# Side-chain swaps in a nanobody against Redoxin

Target, Redoxin: MSSLFRRNATKASRTPQTSKAPQTPTAPQDRHVTLIRKPGCHLCDDAQAVIEKVCGDLGVPWEKKDITQDPQLHDQYWEQIPVVLVDGEQHTFWRVNEERLRKALTE

Starting nanobody, numbered sequentially rather than by an antibody scheme: QLQLVESGGGLVQAGGSLRLSCTASGSIAEMGWFRQGPGKEREFVASIDWSDGSTIYVDSVKGRFTISRDNAKNTLYLQMNSLKSEDTAVYYCAAKSADYYDLELHWGKGTRVTVSS

Folding the sequences together gives this model.
Amino acid sequence: MSSLFRRNATKASRTPQTSKAPQTPTAPQDRHVTLIRKPGCHLCDDAQAVIEKVCGDLGVPWEKKDITQDPQLHDQYWEQIPVVLVDGEQHTFWRVNEERLRKALTE
Amino acid sequence: QLQLVESGGGLVQAGGSLRLSCTASGSIAEMGWFRQGPGKEREFVASIDWSDGSTIYVDSVKGRFTISRDNAKNTLYLQMNSLKSEDTAVYYCAAKSADYYDLELHWGKGTRVTVSS
Repeated sequence: MSSLFRRNATKASRTPQTSKAPQTPTAPQDRHVTLIRKPGCHLCDDAQAVIEKVCGDLGVPWEKKDITQDPQLHDQYWEQIPVVLVDGEQHTFWRVNEERLRKALTE
Repeated sequence: QLQLVESGGGLVQAGGSLRLSCTASGSIAEMGWFRQGPGKEREFVASIDWSDGSTIYVDSVKGRFTISRDNAKNTLYLQMNSLKSEDTAVYYCAAKSADYYDLELHWGKGTRVTVSS
């Protein structure tokens, strides 16, 4: 484990200036949000409203996937829905925090 | 690991009340109640954000059920009033850890609620 986390850079001096913003952030149209949901799910409706607002504001494409139409998605996610993926990786589940989603998409 | 222990289930007549409890052994971001009726999938009932106390309910329980928390005891509650036969289910406590790296949904073993007419 010998400094494999690149932790040496964190103490190079003061608070890293990269906390201000990356110089070349990923463009919004190159990001992608996926909502994994089912019909008739109240939590899913609330998550979708947050995604619609955030992705609309940022110009990020998004899609929803219905687990009742995809047995593999059903087996993987049915107990956690709604699940939110950012660029194919799980970001959160259940309630979606608007500010955390914005941060994930702009960094 | 985050562990959840429910209690408070039982047999009650329609129109009656029960209070469910769930004690967690760890840091919580959100907790909620789900239920699974006979022959049905597990469904959401209510949830509460652990920091600000904001709540969400499924429409069928609004006005009858109240979710609450006691941060000092790390305990979630569900006060169920005006119970209907349709509320008969195994009720599960569920939790999202405050640890960012824990993306797992944690479940209790469930507590049975039977509403007789």

All structures and outcomes here are computed predictions, and none has been confirmed by experiment.

## Lys96Asp

Binder Lys96 hydrogen-bonds to target Thr92 and the Phe93 backbone, lies against Phe93 and Trp94, and sits near the like-charged Arg100. What does aspartate do here?

Result: Predicted binding is greatly reduced, and no reliable pose emerges. Aspartate probably lacks the reach and hydrogen-bond donor these contacts need.

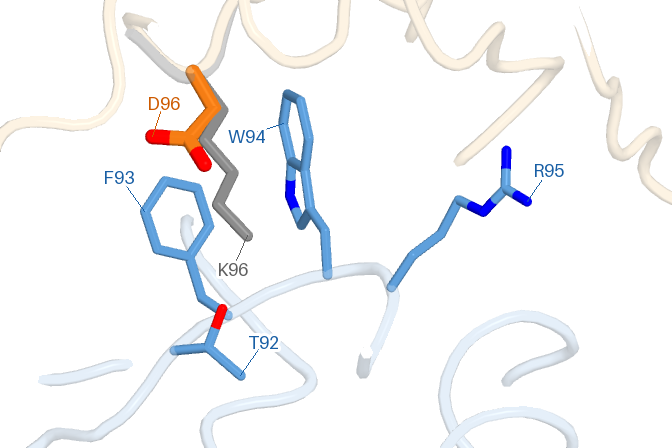
Lys96Asp overlaid on the template's pose, with the old side chain gray, the new orange, and target Thr92, Phe93, Trp94 and Arg95 blue. Dashes in these pictures mark polar contacts in a single prediction; a bond that most other predictions lack is treated as absent in the text.

## Ile48Val and Tyr100His

Binder Ile48 grazes target Arg95, while binder Tyr100 rests against target Arg100. What if they become valine and histidine?

Result: The pair is predicted to be harmless, and the template stays. Both contacts persist, suggesting smaller side chains suffice, and binder Arg42 meets target Trp78.

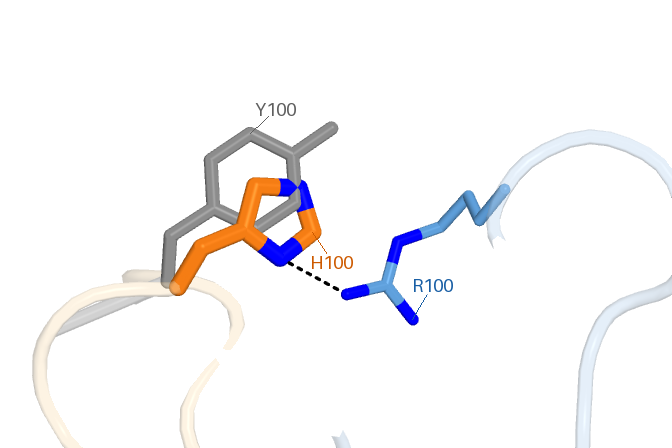
Tyr100His beside target Arg100.

## Leu103Tyr

Binder Leu103 makes backbone hydrogen bonds to target Gln80 and Gln90 and leans on the latter. How does tyrosine compare?

Result: The predicted effect is negative. The candidate's placement is uncertain; perhaps the ring fits poorly beside the target's strand.

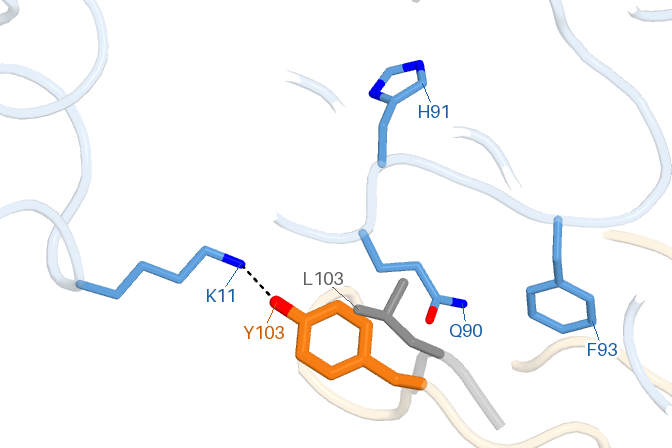
Leu103Tyr with target Lys11, Gln90, His91 and Phe93.

## Ser54Tyr

Binder Ser54 hydrogen-bonds to target Arg95 through backbone and side chain. What happens with tyrosine?

Result: Predicted binding is improved, making this the template. Tyrosine trades those bonds for packing against target Arg95, which loses binder Ile56 but gains salt bridges to binder Asp49 and Asp52, a possible source of the benefit.

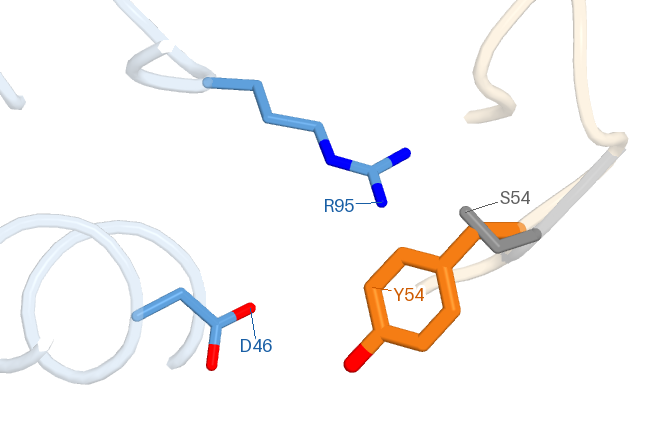
Ser54Tyr near target Asp46 and Arg95, with the old binder overlaid on the new pose.

## Leu105Thr

Binder Leu105 nestles against target Glu79, Gln80, Phe93 and Trp94. Does threonine suit this spot?

Result: The swap is predicted to destabilize the complex severely, leaving no dependable pose. A small polar residue probably covers the aromatic rings poorly.

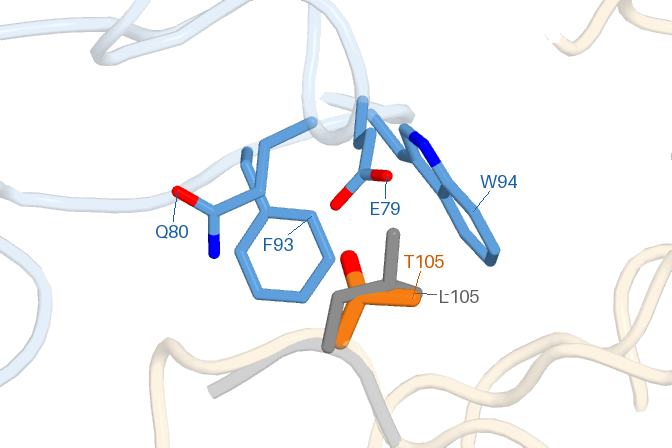
Leu105Thr overlaid on the template's pose, with target Glu79, Gln80, Phe93 and Trp94.

## Lys96Asp with Tyr54 in place

Binder Lys96 still engages target Thr92, Phe93 and Trp94, and now bonds to the Arg95 backbone too. How does aspartate fare?

Result: It is predicted to be very harmful. No clear pose forms, plausibly because a carboxylate cannot donate hydrogen bonds to backbone carbonyls.

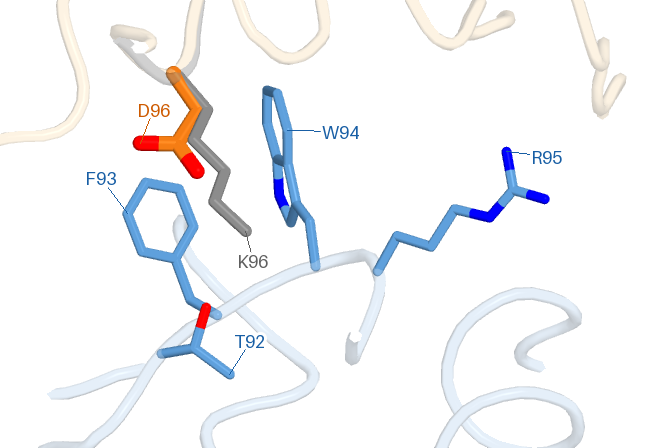
Lys96Asp overlaid on the template's pose, with target Thr92 through Arg95.

## Tyr101Lys and Leu105Pro

Binder Tyr101 has no lasting target contact, while Leu105 touches target Glu79, Gln80, Phe93 and Trp94. What do lysine and proline bring?

Result: The predicted effect is strongly positive, and both swaps enter the template. Lys101 finds no steady partner, and Pro105 keeps leucine's contacts except target Glu79. Target Arg95 exchanges its salt bridges to binder Asp49 and Asp52 for one to Glu30. Proline may stiffen the binder's loop, but neither swap can be credited alone.

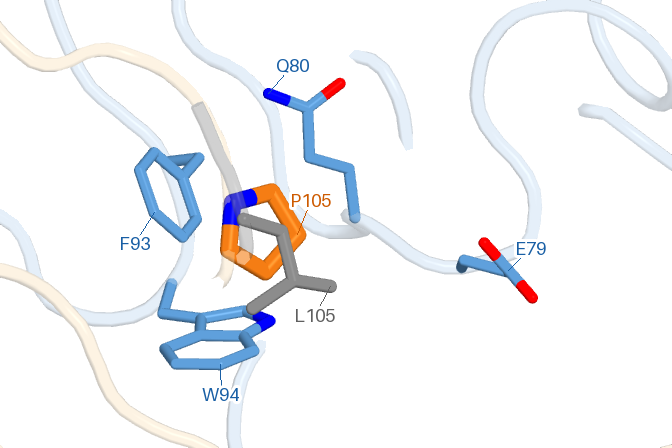
Leu105Pro with target Glu79, Gln80, Phe93 and Trp94.

## Tyr54Trp

Binder Tyr54 now holds target Arg95 only through a backbone hydrogen bond. Does tryptophan's larger ring matter?

Result: Predicted binding is unchanged, so tyrosine stays. The bond survives, and neither ring appears to add contact.

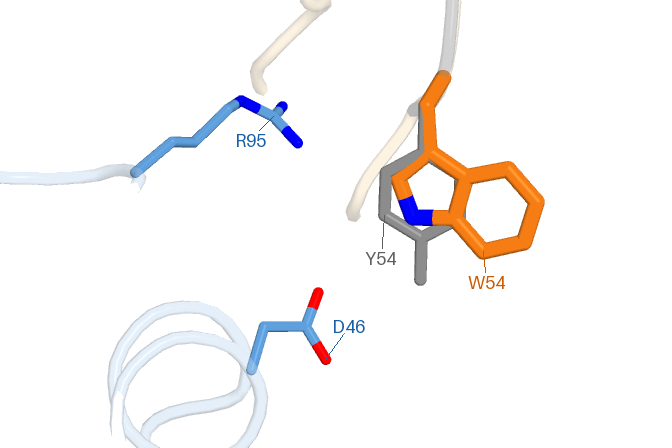
Tyr54Trp near target Asp46 and Arg95, with the old binder overlaid on the new pose.

## Leu103Ile

Binder Leu103 touches target Gln90 and has backbone bonds to it and Gln80. What about its isomer, isoleucine?

Result: Predicted binding is sharply reduced. Isoleucine retains only the Gln90 bond, and contacts elsewhere with target His42, Trp78 and Arg95 are lost. Branching nearer the backbone may distort the loop.

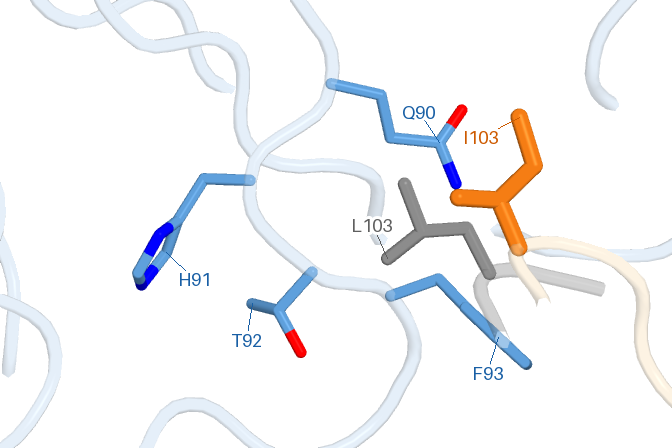
Leu103Ile with target Gln90 through Phe93.

## Ile56Phe

Binder Ile56 lies against target Leu43 and Arg95. What changes with phenylalanine?

Result: The predicted effect is neutral, and the template stands. The ring meets the target's helical His42, Leu43 and Asp46, while target Arg95 switches partners. Gains and losses may cancel.

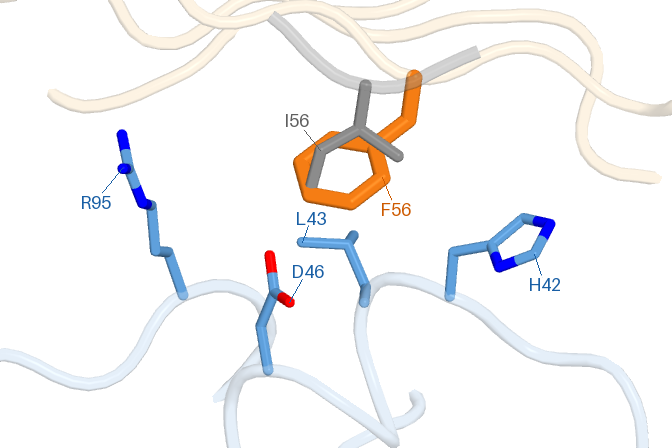
Ile56Phe with target His42, Leu43, Asp46 and Arg95.

## Lys96Asp with Lys101 and Pro105 in place

Binder Lys96 keeps its bonds and packing along target Thr92 through Arg95. Does aspartate suit this template?

Result: The predicted effect is strongly negative, with no trustworthy pose. The same outcome across templates suggests that lysine is an anchor.

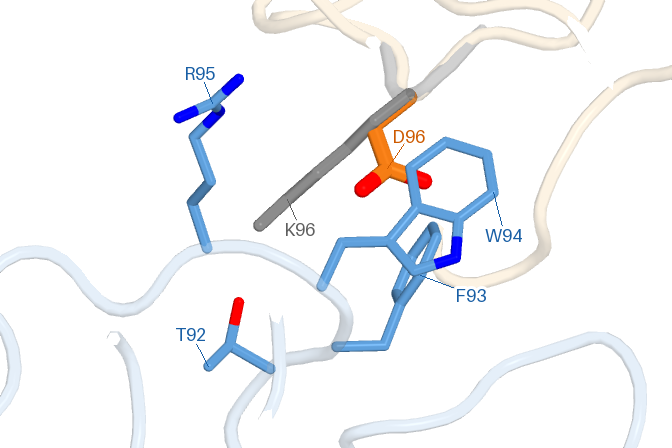
Lys96Asp overlaid on the template's pose, with target Thr92 through Arg95.

## Tyr54Ser

Binder Tyr54 has its backbone bond to target Arg95. What follows a return to serine?

Result: The swap is predicted to be helpful and joins the template. The bond is the same, so contacts do not explain the gain. Since tyrosine was favored earlier, the preference seems to depend on the surrounding sequence.

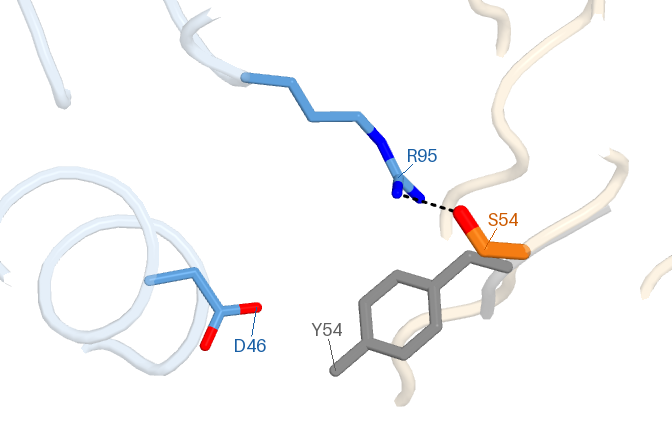
Tyr54Ser near target Asp46 and Arg95.

## Glu104Lys

Binder Glu104 only brushes target Gln80 and Phe93. What does reversing its charge with lysine do?

Result: Predicted binding is unchanged, as is the template. Lysine's contact is equally faint, probably too faint for charge to matter.

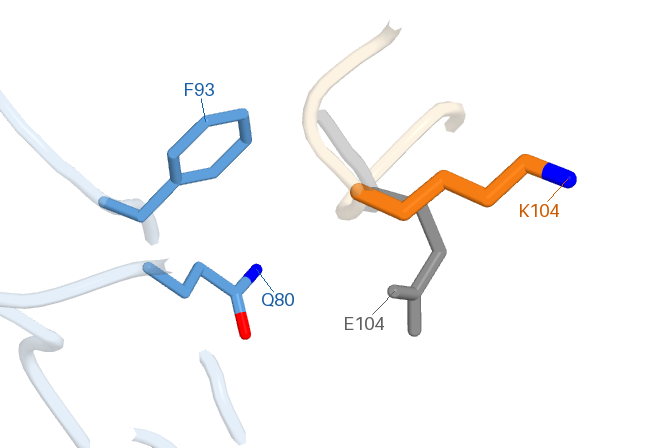
Glu104Lys with target Gln80 and Phe93.

## Ser54Tyr and Pro105Asn

Binder Ser54 bonds to target Arg95, and binder Pro105 sits against target Gln80, Phe93 and Trp94. How do tyrosine and asparagine compare?

Result: Together they are predicted to be very harmful, and the pose is unresolved. Serine's recent advantage suggests tyrosine costs something; polar asparagine may also suit the aromatic patch poorly.

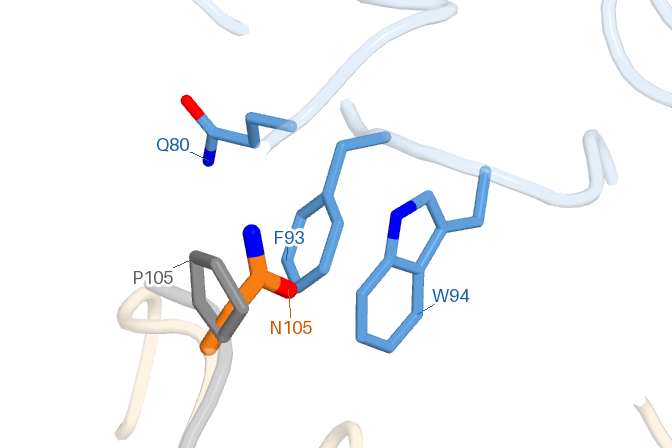
Pro105Asn overlaid on the template's pose, with target Gln80, Phe93 and Trp94.

## Ser47Asp

Binder Ser47 hydrogen-bonds to target Arg95 through backbone and side chain. What if it becomes aspartate?

Result: The swap is predicted to stabilize the complex and is carried forward. Asp47 forms a salt bridge with target Arg95 and touches Leu43, while binder Ile56 reaches target Asp46. Charge pairing is the likely benefit.

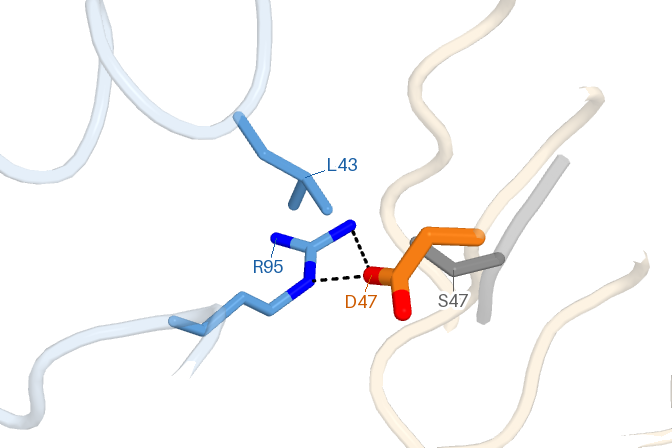
Ser47Asp with target Leu43 and Arg95.

## Leu103Tyr and Pro105Leu

Binder Leu103 engages target Gln80 and Gln90, and binder Pro105 meets target Gln80, Phe93 and Trp94. What do tyrosine and leucine do together?

Result: Predicted binding is greatly reduced. Both positions keep their contacts, though binder Ile56 and Asp59 lose packing against target Asp46 and His42, respectively. These changes hardly explain so large a drop.

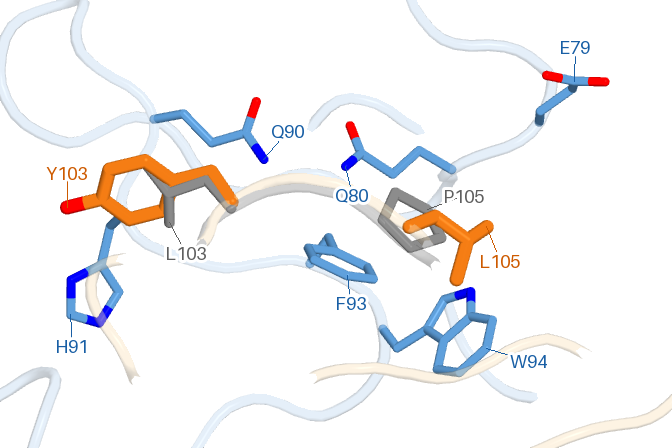
Leu103Tyr and Pro105Leu with target Glu79, Gln80, Gln90, His91, Phe93 and Trp94.

## Glu104Lys with Asp47 in place

Binder Glu104 still skims target Gln80 and Phe93. How does lysine fare here?

Result: It is predicted to be harmless but is not kept. The light contacts remain, and binder Ile56 leaves target Asp46 at no apparent cost.

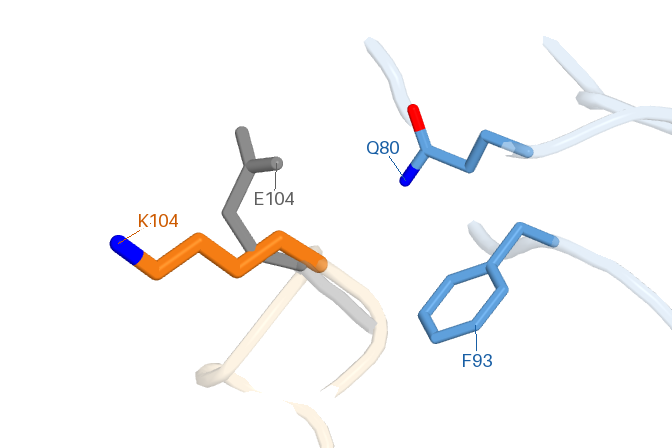
Glu104Lys beside target Gln80 and Phe93.

## Glu30Asp

Binder Glu30 lies against target Trp94 and Arg95 and hydrogen-bonds to the latter's backbone. What does the shorter aspartate do?

Result: The predicted effect is negative. Asp30 still touches target Arg95 but loses the bond and Trp94, which binder Trp107 now contacts. With charge preserved, reach is probably what matters.

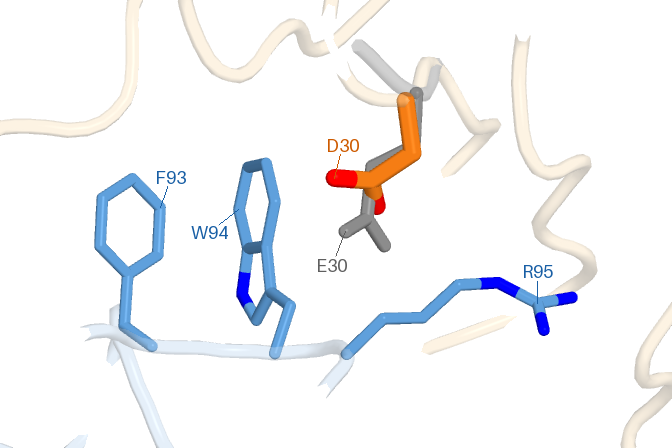
Glu30Asp with target Phe93, Trp94 and Arg95.

## What Redoxin wants from a binder

The best design carries Ser47Asp, Tyr101Lys and Leu105Pro, with a confidently modelled interface and predicted binding much improved over the start.

Final sequence: QLQLVESGGGLVQAGGSLRLSCTASGSIAEMGWFRQGPGKEREFVADIDWSDGSTIYVDSVKGRFTISRDNAKNTLYLQMNSLKSEDTAVYYCAAKSADYKDLEPHWGKGTRVTVSS

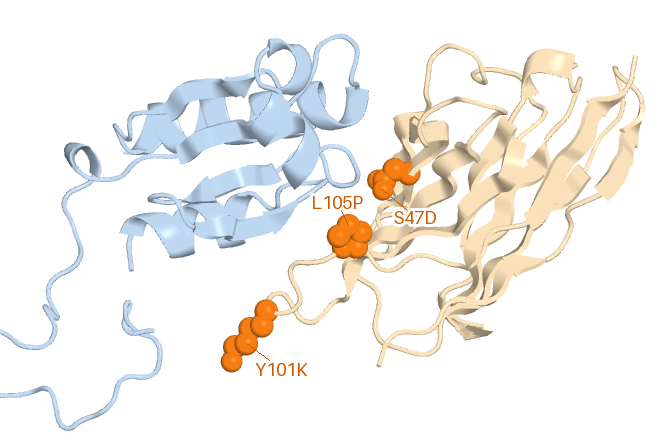
The final complex, with the target pale blue, the binder pale orange and side chains that differ from the start as orange spheres.

The predictions favor a binder that grips target Thr92 through Arg95. Binder position 96 calls for lysine's long hydrogen-bond donor, 30 for glutamate's reach, and 47 for an aspartate to pair with target Arg95. Leucine is preferred at 103, beside target Gln80 and Gln90. Position 105 favors a nonpolar residue against target Phe93 and Trp94, with proline faring best, in combination with binder Lys101.

Binder positions 48, 56, 100 and 104 tolerate the swaps tried, while the choice at 54 depends on context. The predictions argue against aspartate at 96 or 30, isoleucine or tyrosine at 103, and small polar residues at 105.